# Redesigning an antibody Fv against a phosphorelay protein

The target was a phosphorelay protein from Thalassorhabdomicrobium marinisediminis.

Target sequence (its residues carry no prefix): MSALAISDGLAPIRSRFLDLLDARQTAIHADLEFVFAHPERAGPALERIMADLHKIAGTSGTLGFADLGDRARRAEYAIADLLDAPSGPATPVYMLIIDVLEAALDILDPAT

Starting Fv (heavy chain H: and light chain L:, each numbered sequentially): VH: QVQLQQSDAELVKPGASVKISCKASGYTFTFLIMHWVKQKPEQGLEWIGYIYPGRGSTKYNEKFKGKATLTADKSSSTAYMQLNSLTSEDSAVYFCKMGFISYWGQGTTLTVSS VL: DIVMTQSQKFMSTSLGNRVSVTCKASQNVDYRLAWFQQKPGQSPKTLIYSASTRFSGVPDRFTGSGSGTDFTLTINNVQSEDLAEYFCQQSYSSPYTFGGGTKLEIK

A model of the two together, with the target as the first chain:
């Protein structure tokens, strides 16, 4: 039994994850744009971003995307901290979100 | 306030190349992707691709690979699109667009004529 | 590629009426759909994203609905400034394709 045969058992789940990842990264980016345009009304958009990051983090490791999952978890927790203490610096949190989006792009479009 | 200022209209000959610029202001240039969109009269809109200005990572519509090259200059907050091997089919208005949902540039009209 | 179809290329209506612009995706895009308005001689402006969320500054008379493959932009109480072309775009899967557009005329 080869590693490919074991991997193929997860292939449908991985393929579904990748389809959703494209959709989630675009949705996260759109909500981040709203946050930038209306920081006074950012709460609901940040909560939606957290929800998508949570879903990315939840299965990334078992599907072979541990680095993405770790980045998503860090960004998720950073958003939670920002929501609990809104006077804190927002820029480091935004950079963590952007790091997730660039990592997702590297997976979705690995071509040079 | 956010502004995306595109370079002026271009009139060029077939076979030439052109580089269209999009200067961003009113936000942190490296935080949002910059899309490029083609609009031909009466034919609607086509997504060309986008660039993350921070690392310069790009994603292209396969239809435009080899036709378009996207770059960004962080020091001037300017995104660029180069179009190569121009034909009359490349005559269009080209927009830069901040992110998926936010603001559009004013458009740059490209006319490819012999 | 996901094909986005706006079956009505032209629509005509009167001030104060309600109009619905439709957009159909060739496959499921969940709610990853945006609507843009382009007035004559202008660049597009965002109206709706995520199928139903109004962007900043967009009047309440614009509402978006639908999910999956069938989407509708509804304009209530049509005003003269609503003379424009309306485009949908999906952001579910690259390439992020646009609908062909619907031109709204006000009688």
């Amino acid at each position: 039994m080869s590693a490919l045969a074991i991997s193929d058992g997860l292939a449908p789940i991985r393929s579904r994850f990748l389809d959703l990842l494209d959709a989630r990264q675009t949705a996260i980016h759109a909500d981040l744009e709203f946050v930038f345009a209306h920081p006074e009304r950012a709460g609901p958009a940040l909560e939606r971003i957290m929800a998508d990051l949570h879903k990315i983090a939840g299965t990334s490791g078992t599907l072979g995307f541990a680095d993405l999952g770790d980045r998503a978890r860090r960004a998720e927790y950073a958003i939670a901290d920002l929501l609990d203490a809104p006077s804190g610096p927002a820029t480091p949190v935004y950079m963590l979100i952007i790091d997730v989006l660039e990592a997702a792009l590297d997976i979705l479009d690995p071509a040079t | 306030q956010v502004q995306l200022q595109q370079s002026d209209a271009e009139l060029v000959k077939p076979g030439a190349s052109v580089k269209i610029s999009c200067k961003a202001s009113g936000y942190t240039f490296t935080f949002l992707i910059m899309h490029w969109v083609k609009q031909k009269p009466e034919q609607g809109l086509e997504w060309i691709g986008y660039i993350y200005p921070g690392r310069g990572s790009t994603k292209y519509n396969e239809k435009f690979k080899g036709k378009a090259t996207l770059t960004a200059d962080k020091s001037s907050s300017t995104a660029y699109m180069q179009l190569n091997s121009l034909t009359s089919e490349d005559s269009a208005v080209y927009f830069c667009k901040m992110g998926f949902i936010s603001y559009w540039g004013q458009g740059t009209t490209l006319t490819v004529s012999s | 590629d996901i094909v986005m179809t706006q079956s009505q290329k032209f629509m005509s209506t009167s001030l104060g009426n309600r109009v619905s612009v439709t957009c159909k995706a060739s496959q499921n895009v969940d709610y990853r759909l945006a609507w843009f308005q382009q007035k004559p001689g202008q660049s597009p402006k965002t109206l709706i994203y995520s199928a139903s969320t109004r962007f900043s500054g967009v009047p309440d008379r614009f509402t978006g609905s639908g999910s999956g493959t069938d989407f509708t932009l509804t304009i209530n109480n049509v005003q003269s400034e609503d003379l424009a072309e309306y485009f949908c775009q999906q952001s579910y899967s690259s390439p992020y394709t646009f609908g062909g557009g619907t031109k709204l005329e006000i009688k």

All structures and outcomes here came from computational prediction, and none was measured.

## Trial 1: H:I101V + H:S102R

In CDR-H3, H:I101 rested against A30 and E33, and both it and H:S102 hydrogen-bonded to E33. Relative to the starting design, the first reference, predicted binding deteriorated sharply. No reliable pose emerged to explain why.

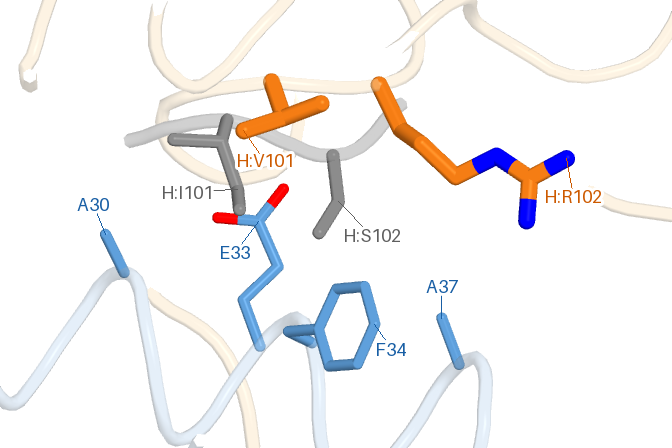
H:I101V + H:S102R near A30 and E33, with old side chains gray, new ones orange and target residues blue. Dashes in these pictures mark polar contacts in a single prediction; the text goes by what most predictions agree on, which may be fewer bonds.

## Trial 2: H:K59L + H:I101R

H:K59 in CDR-H2 touched L105, while H:I101 lay against A30 and E33. The pair was predicted to be unfavorable. The leucine kept L105 and the arginine formed a salt bridge with D31, but neighboring H:S102 lost its hydrogen bonds to E33, which may have outweighed the gain.

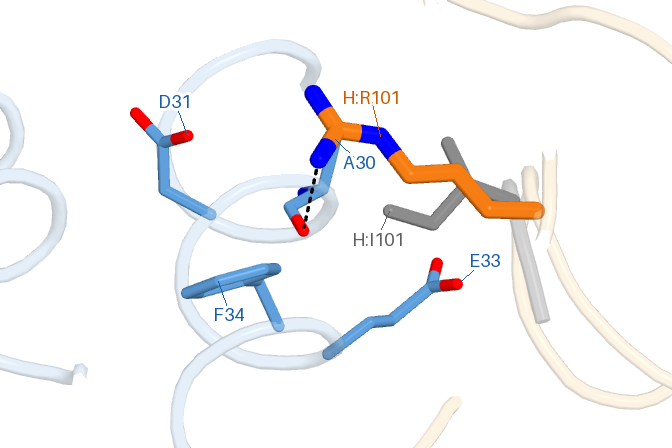
H:I101R beside A30, D31 and E33.

## Trial 3: H:L32S + H:I101Y

H:L32 in CDR-H1 contacted H29, E33 and F36, sharing E33 with H:I101. With serine and tyrosine put in their places, expected affinity fell steeply. The binder could not be placed with confidence, leaving the cause open.

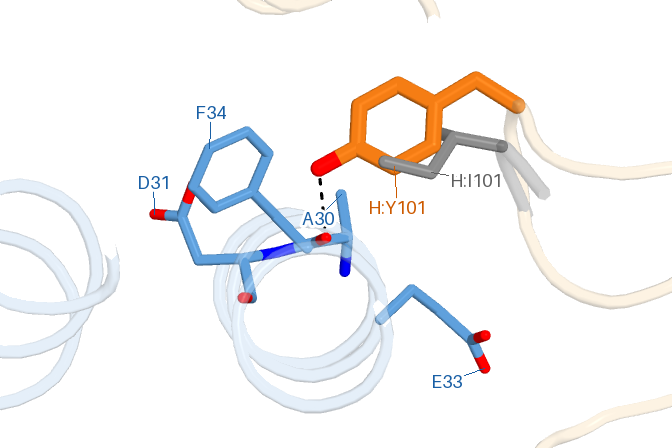
H:I101Y near A30, E33 and F34.

## Trial 4: H:F31W + H:Y52K

H:F31 in CDR-H1 sat against F36 and I98, and H:Y52 in CDR-H2 covered H29, L101, E102 and L105. The variant was modelled as a far weaker binder than the reference. It had no dependable pose, though a charge among those leucines or a bulkier ring beside F36 could have been costly.

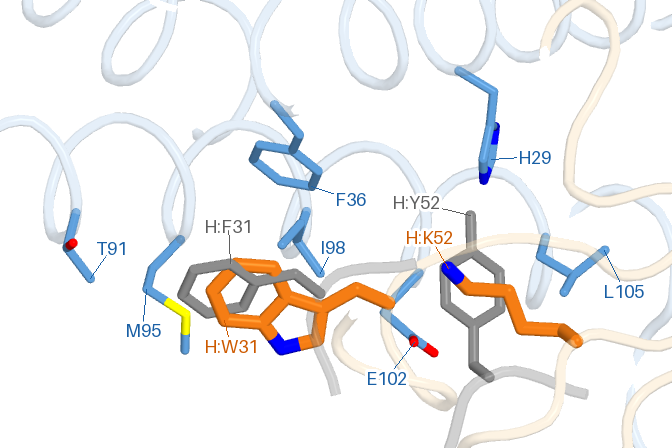
H:F31W + H:Y52K with H29, F36, I98 and L105.

## Trial 5: H:T30N + H:G54N + H:S102T

Neither H:T30 in CDR-H1 nor H:G54 in CDR-H2 had a lasting target contact, while H:S102 hydrogen-bonded to E33. With these changes, the predicted complex strengthened, and this design became the reference.

H:N54 reached I98 and hydrogen-bonded to E102, as an amide beside a carboxylate readily can. H:S57 also bonded to E102, H:T102 leaned on E33, and H:N30 stayed unengaged. The added hold on E102 plausibly helped, although no change was tested alone.

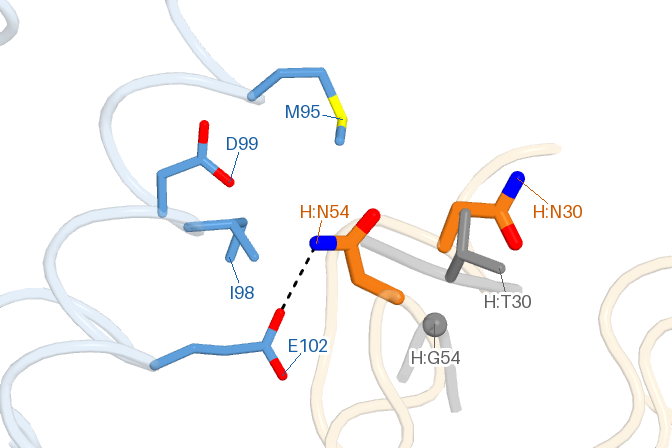
H:G54N + H:T30N, shown with I98 and E102.

## Trial 6: H:G56Y + H:T102R + L:R32V

H:G56 in CDR-H2 grazed E102, and H:T102 touched E33. L:R32 in CDR-L1 contacted A27 and hydrogen-bonded to the backbone of A23. Modelling suggested that the binder lost much of its affinity. No convincing pose remained, as in the earlier trial with H:R102, but any of the three changes could have been responsible.

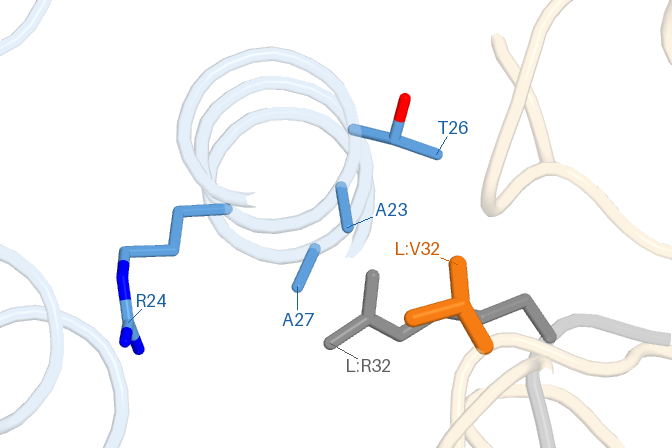
L:R32V near A23 and A27.

## Trial 7: H:N54Y + H:K59N

H:N54 touched I98 and hydrogen-bonded to E102, and H:K59 rested on L105. Compared with the reference, computed binding was much worse. The tyrosine spread across M95, I98 and E102 without that hydrogen bond, while H:N59 still met L105. Broader contact may have been a poor substitute for a well-placed amide.

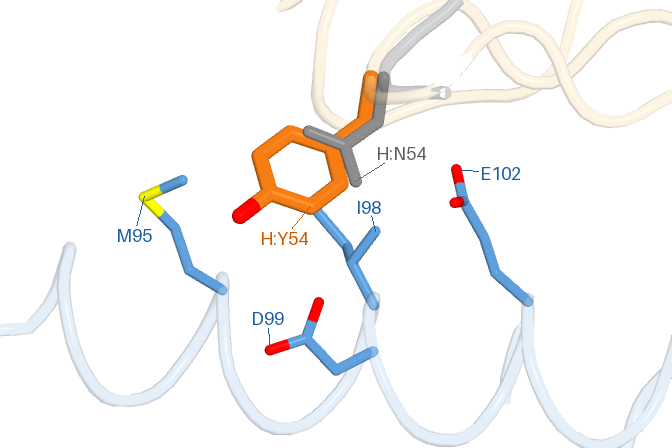
H:N54Y beside M95, I98 and E102.

## Trial 8: H:Y52E + H:I101K

H:Y52 hydrogen-bonded to Q25 and lay across H29, I98, L101, E102 and L105, while the backbone of H:I101 bonded to E33. The prediction was strongly unfavorable. H:E52 gained a hydrogen bond to H29 but lost both leucines and sat close to E102, where like charges probably repelled. H:K101 also lacked the backbone bond to E33.

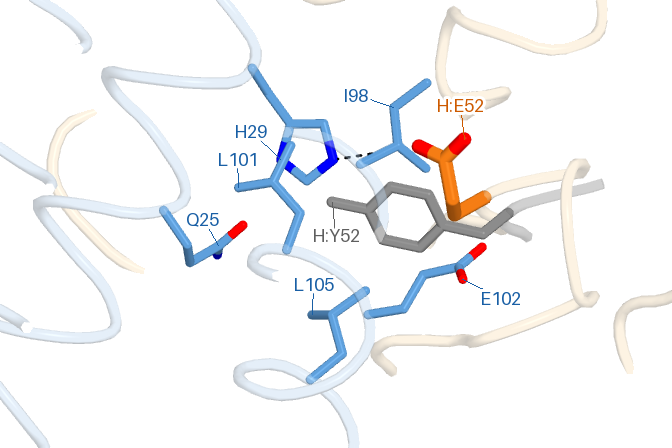
H:Y52E among H29, I98, E102 and L105.

## Trial 9: H:Y27F + H:F31M

Both CDR-H1 residues touched F36, and H:F31 also reached T91, Y94 and M95. Once the changes went in, predicted affinity dropped sharply. H:F27 made no stable contact, and H:M31 met F36, M95 and I98 but gave up T91 and Y94. A flexible methionine may have suited this partly aromatic patch less well than a flat ring.

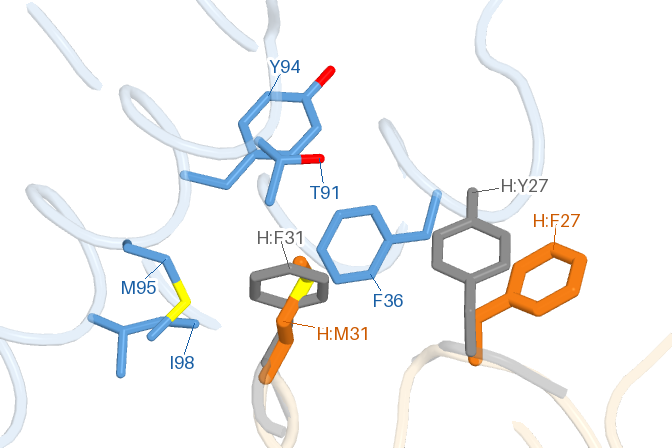
H:F31M + H:Y27F near F36, Y94 and M95.

## Trial 10: H:Y27T + H:L32I + H:Y52E

H:Y27 touched F36, H:L32 met H29, E33 and F36, and H:Y52 covered the patch around L101. This variant was expected to bind far more weakly than the reference. H:T27 and H:I32 both disengaged, and H:E52 again sat near E102. Charge repulsion was a likely contributor, alongside the loosened CDR-H1.

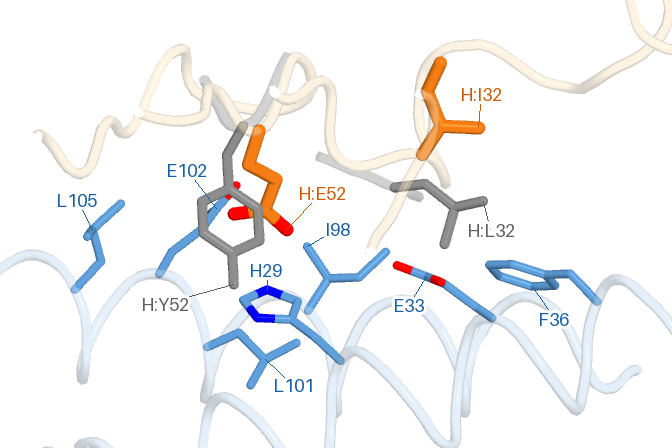
H:Y52E + H:L32I with H29, F36 and E102.

## Trial 11: H:I33L + H:Y52F + H:N54S

H:I33 in CDR-H1 held H29 through packing and a backbone hydrogen bond, while H:Y52 and H:N54 bonded to Q25 and E102 respectively. Owing to the changes, the modelled complex weakened greatly. H:F52 preserved the ring's packing, but all of those hydrogen bonds disappeared, and H:S54 scarcely reached the target. The missing polar contacts may explain the drop.

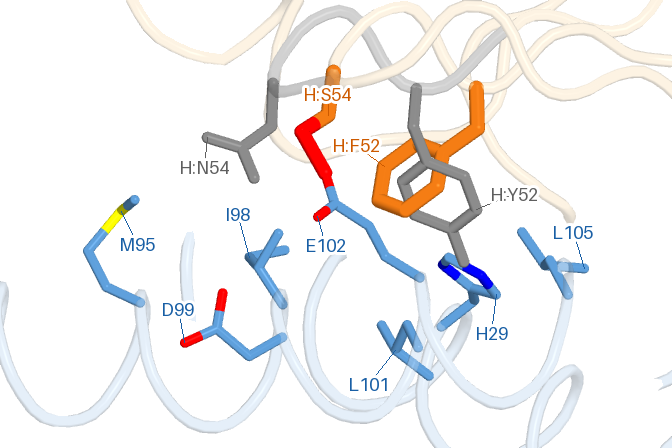
H:Y52F + H:N54S near I98, L101 and E102.

## Trial 12: H:I33L + H:S57G

H:I33 contacted H29, and H:S57 in CDR-H2 hydrogen-bonded to E102. Modelling suggested that the binder roughly retained its affinity, and the reference stayed. H:L33 kept the packing and backbone bond to H29, while H:G57 only brushed L105. The serine's bond thus looked dispensable, and H:I33L alone seemed unlikely to explain the previous loss.

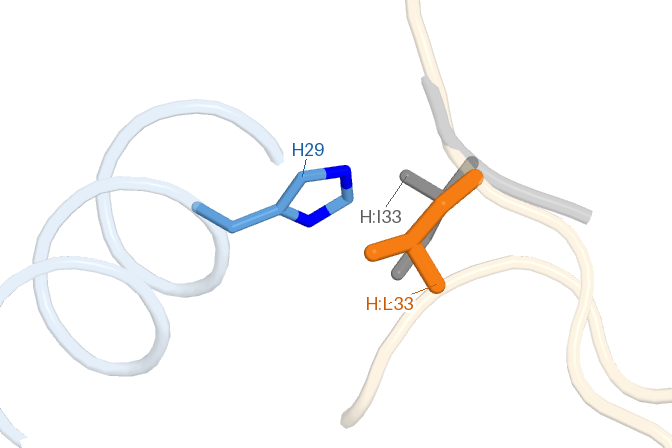
H:I33L beside H29.

## Trial 13: H:F31Y + H:G99K

H:F31 lay against F36, T91, Y94 and M95, while H:G99 in CDR-H3 skimmed H29 and E33. Against the reference, predicted binding deteriorated badly. H:Y31 lost Y94, and H:K99 pressed onto E33 and F36 as H:L32 let go of H29 and E33. A long side chain in place of glycine may have crowded its neighbors.

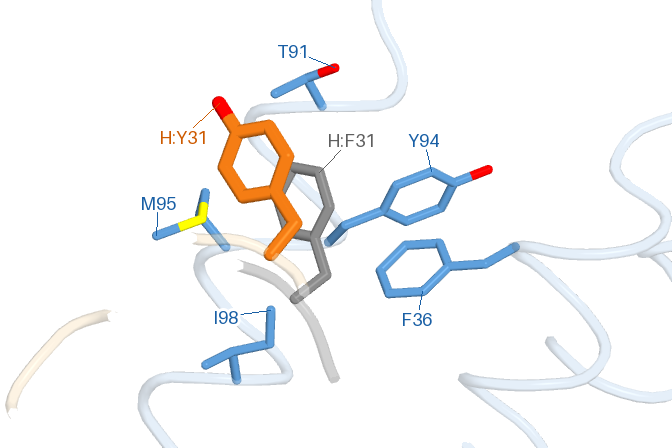
H:F31Y with F36, T91, Y94 and M95.

## Trial 14: H:Y52L + H:R55K

H:Y52 bonded to Q25 and covered the patch around L101, while nearby H:R55 formed salt bridges with E102 and D106. The pair was computed to be favorable and was carried into a new reference.

H:L52 touched only I98, and H:K55 kept the E102 bridge but not the one to D106. Meanwhile, H:Y50 and H:S57 settled onto L105, and the backbone of H:Y60 bonded to D109. Smaller side chains may have let CDR-H2 seat better along the helix, with leucine still hydrophobic and lysine still positive.

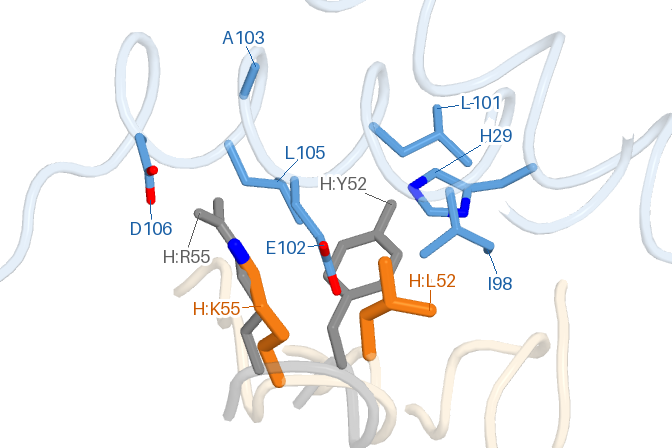
H:Y52L + H:R55K near I98, E102, L105 and D106.

## Trial 15: H:F100Y + L:R32V

H:F100 in CDR-H3 nestled against T26, H29 and A30 with its backbone bonded to E33, and L:R32 touched A27. With both replaced, expected affinity fell a long way. H:Y100 hydrogen-bonded to Q25 and L:V32 met T26, but the binder shifted, and H:L52 and H:N54 lost I98. That movement may have cost more than the new contacts returned.

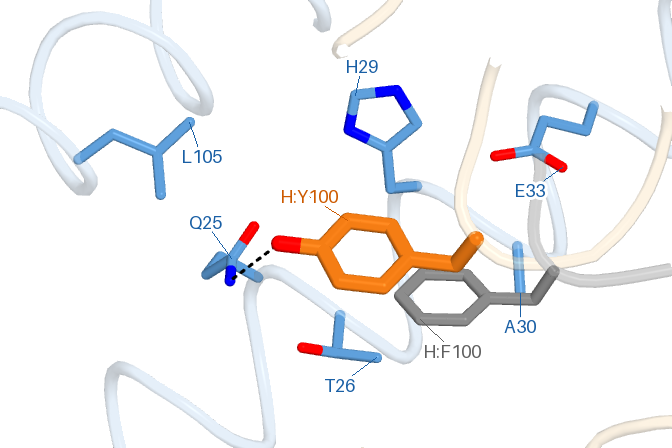
H:F100Y among Q25, T26, H29 and A30.

## Trial 16: H:N54A + H:F100Q + L:S94Y

H:N54 bonded to E102, H:F100 covered T26, H29 and A30, and L:S94 in CDR-L3 bonded to D22. The variant was predicted to be a much weaker binder. No trustworthy pose was found, perhaps because three separate footholds were altered at once.

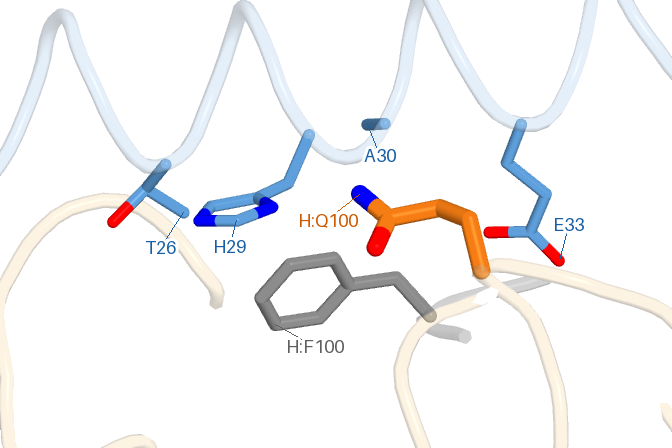
H:F100Q laid onto the earlier design's pose, beside T26, H29, A30 and E33.

## Trial 17: H:L32I + L:S93T

H:L32 contacted E33 and F36, while L:S93 in CDR-L3 hardly reached D22. With this pair, the modelled complex strengthened, and the design became the reference.

L:T93 hydrogen-bonded to D22 and H:I32 kept F36, although both H:I32 and H:T102 lost touch with E33. The new bond to D22 may have driven the gain, but the changes were not separated. H:I32 had also appeared in trial 10, so a losing combination did not rule out each of its members.

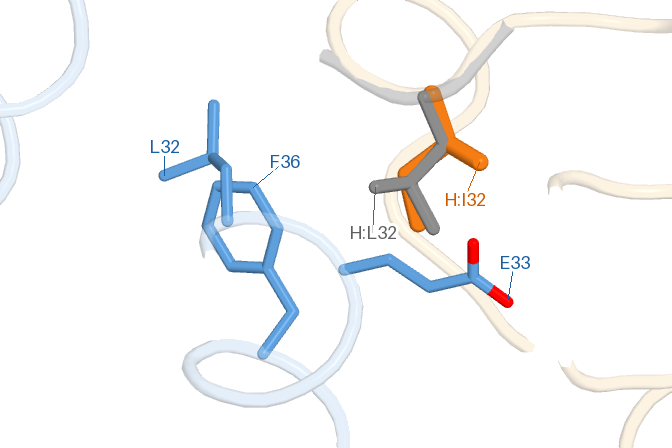
H:L32I near target residues L32, E33 and F36.

## Trial 18: H:K59N + H:I101Y + L:S94Y

H:K59 stretched along L105, L108 and D109, H:I101 met E33 and F34, and L:S94 hydrogen-bonded to D22. Modelling pointed to a large loss of affinity. H:N59 kept only L105, H:Y101 lacked the backbone bond to E33, and L:Y94 traded the side-chain bond to D22 for one to the backbone of L108. Any of these losses could have mattered.

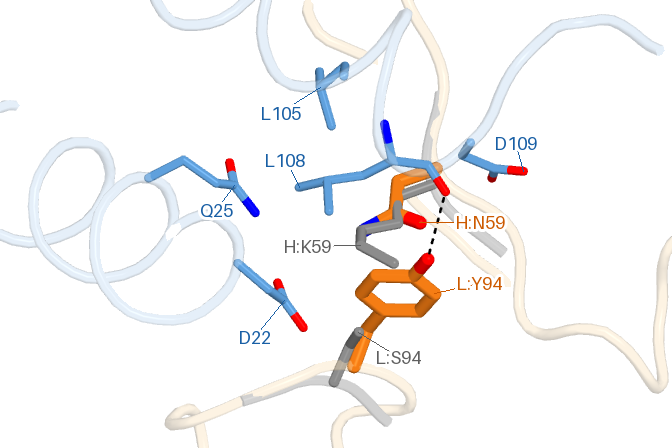
H:K59N + L:S94Y with D22, L105, L108 and D109.

## The final design

The best design came from trial 17 and carried H:T30N + H:L32I + H:Y52L + H:G54N + H:R55K + H:S102T + L:S93T. It was predicted to bind far better than the start, with a confidently modelled interface.

Final sequence: VH: QVQLQQSDAELVKPGASVKISCKASGYTFNFIIMHWVKQKPEQGLEWIGYILPNKGSTKYNEKFKGKATLTADKSSSTAYMQLNSLTSEDSAVYFCKMGFITYWGQGTTLTVSS VL: DIVMTQSQKFMSTSLGNRVSVTCKASQNVDYRLAWFQQKPGQSPKTLIYSASTRFSGVPDRFTGSGSGTDFTLTINNVQSEDLAEYFCQQSYTSPYTFGGGTKLEIK

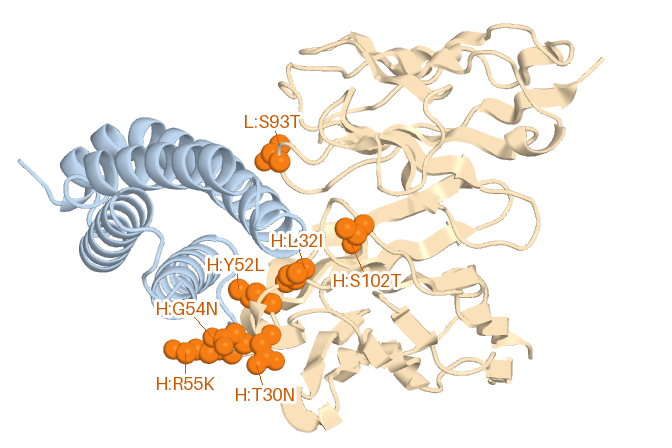
The whole final complex, with the target pale blue, the binder pale orange and side chains that differ from the start as orange spheres.

## What this target wants from a binder

The predictions favored hydrophobic side chains on the target's helices and polar partners for its acidic residues. Because changes always came in groups, the preference at each position remained an inference.

The nonpolar contacts rested on phenylalanine at H:31, against F36, M95 and I98, and at H:100, against T26, H29 and A30. Around them, aliphatic H:I32, H:I33, H:L52 and H:I101 met F36, H29, I98 and F34 respectively.

Among the acids, E102 was best served by an amide at H:54 with lysine at H:55, and D22 by small hydroxyl side chains at L:93 and L:94. E33 took backbone hydrogen bonds from H:F100 and H:I101. The long H:K59 reached across L105 and L108 to D109, supported by framework residues H:Y60 and H:K65. Tyrosines H:Y50 and L:Y96 added hydrogen bonds to Q25 and T26.

The predictions disfavored designs with a charge at H:52, arginine at H:102, lysine at H:99, valine at L:32 or tyrosine at L:94. They also went against every combination that replaced H:F31, H:N54, H:K59, H:F100 or H:I101. Larger side chains often made new contacts while predicted binding fell, so a new contact was best judged alongside whatever the rest of the interface gave up.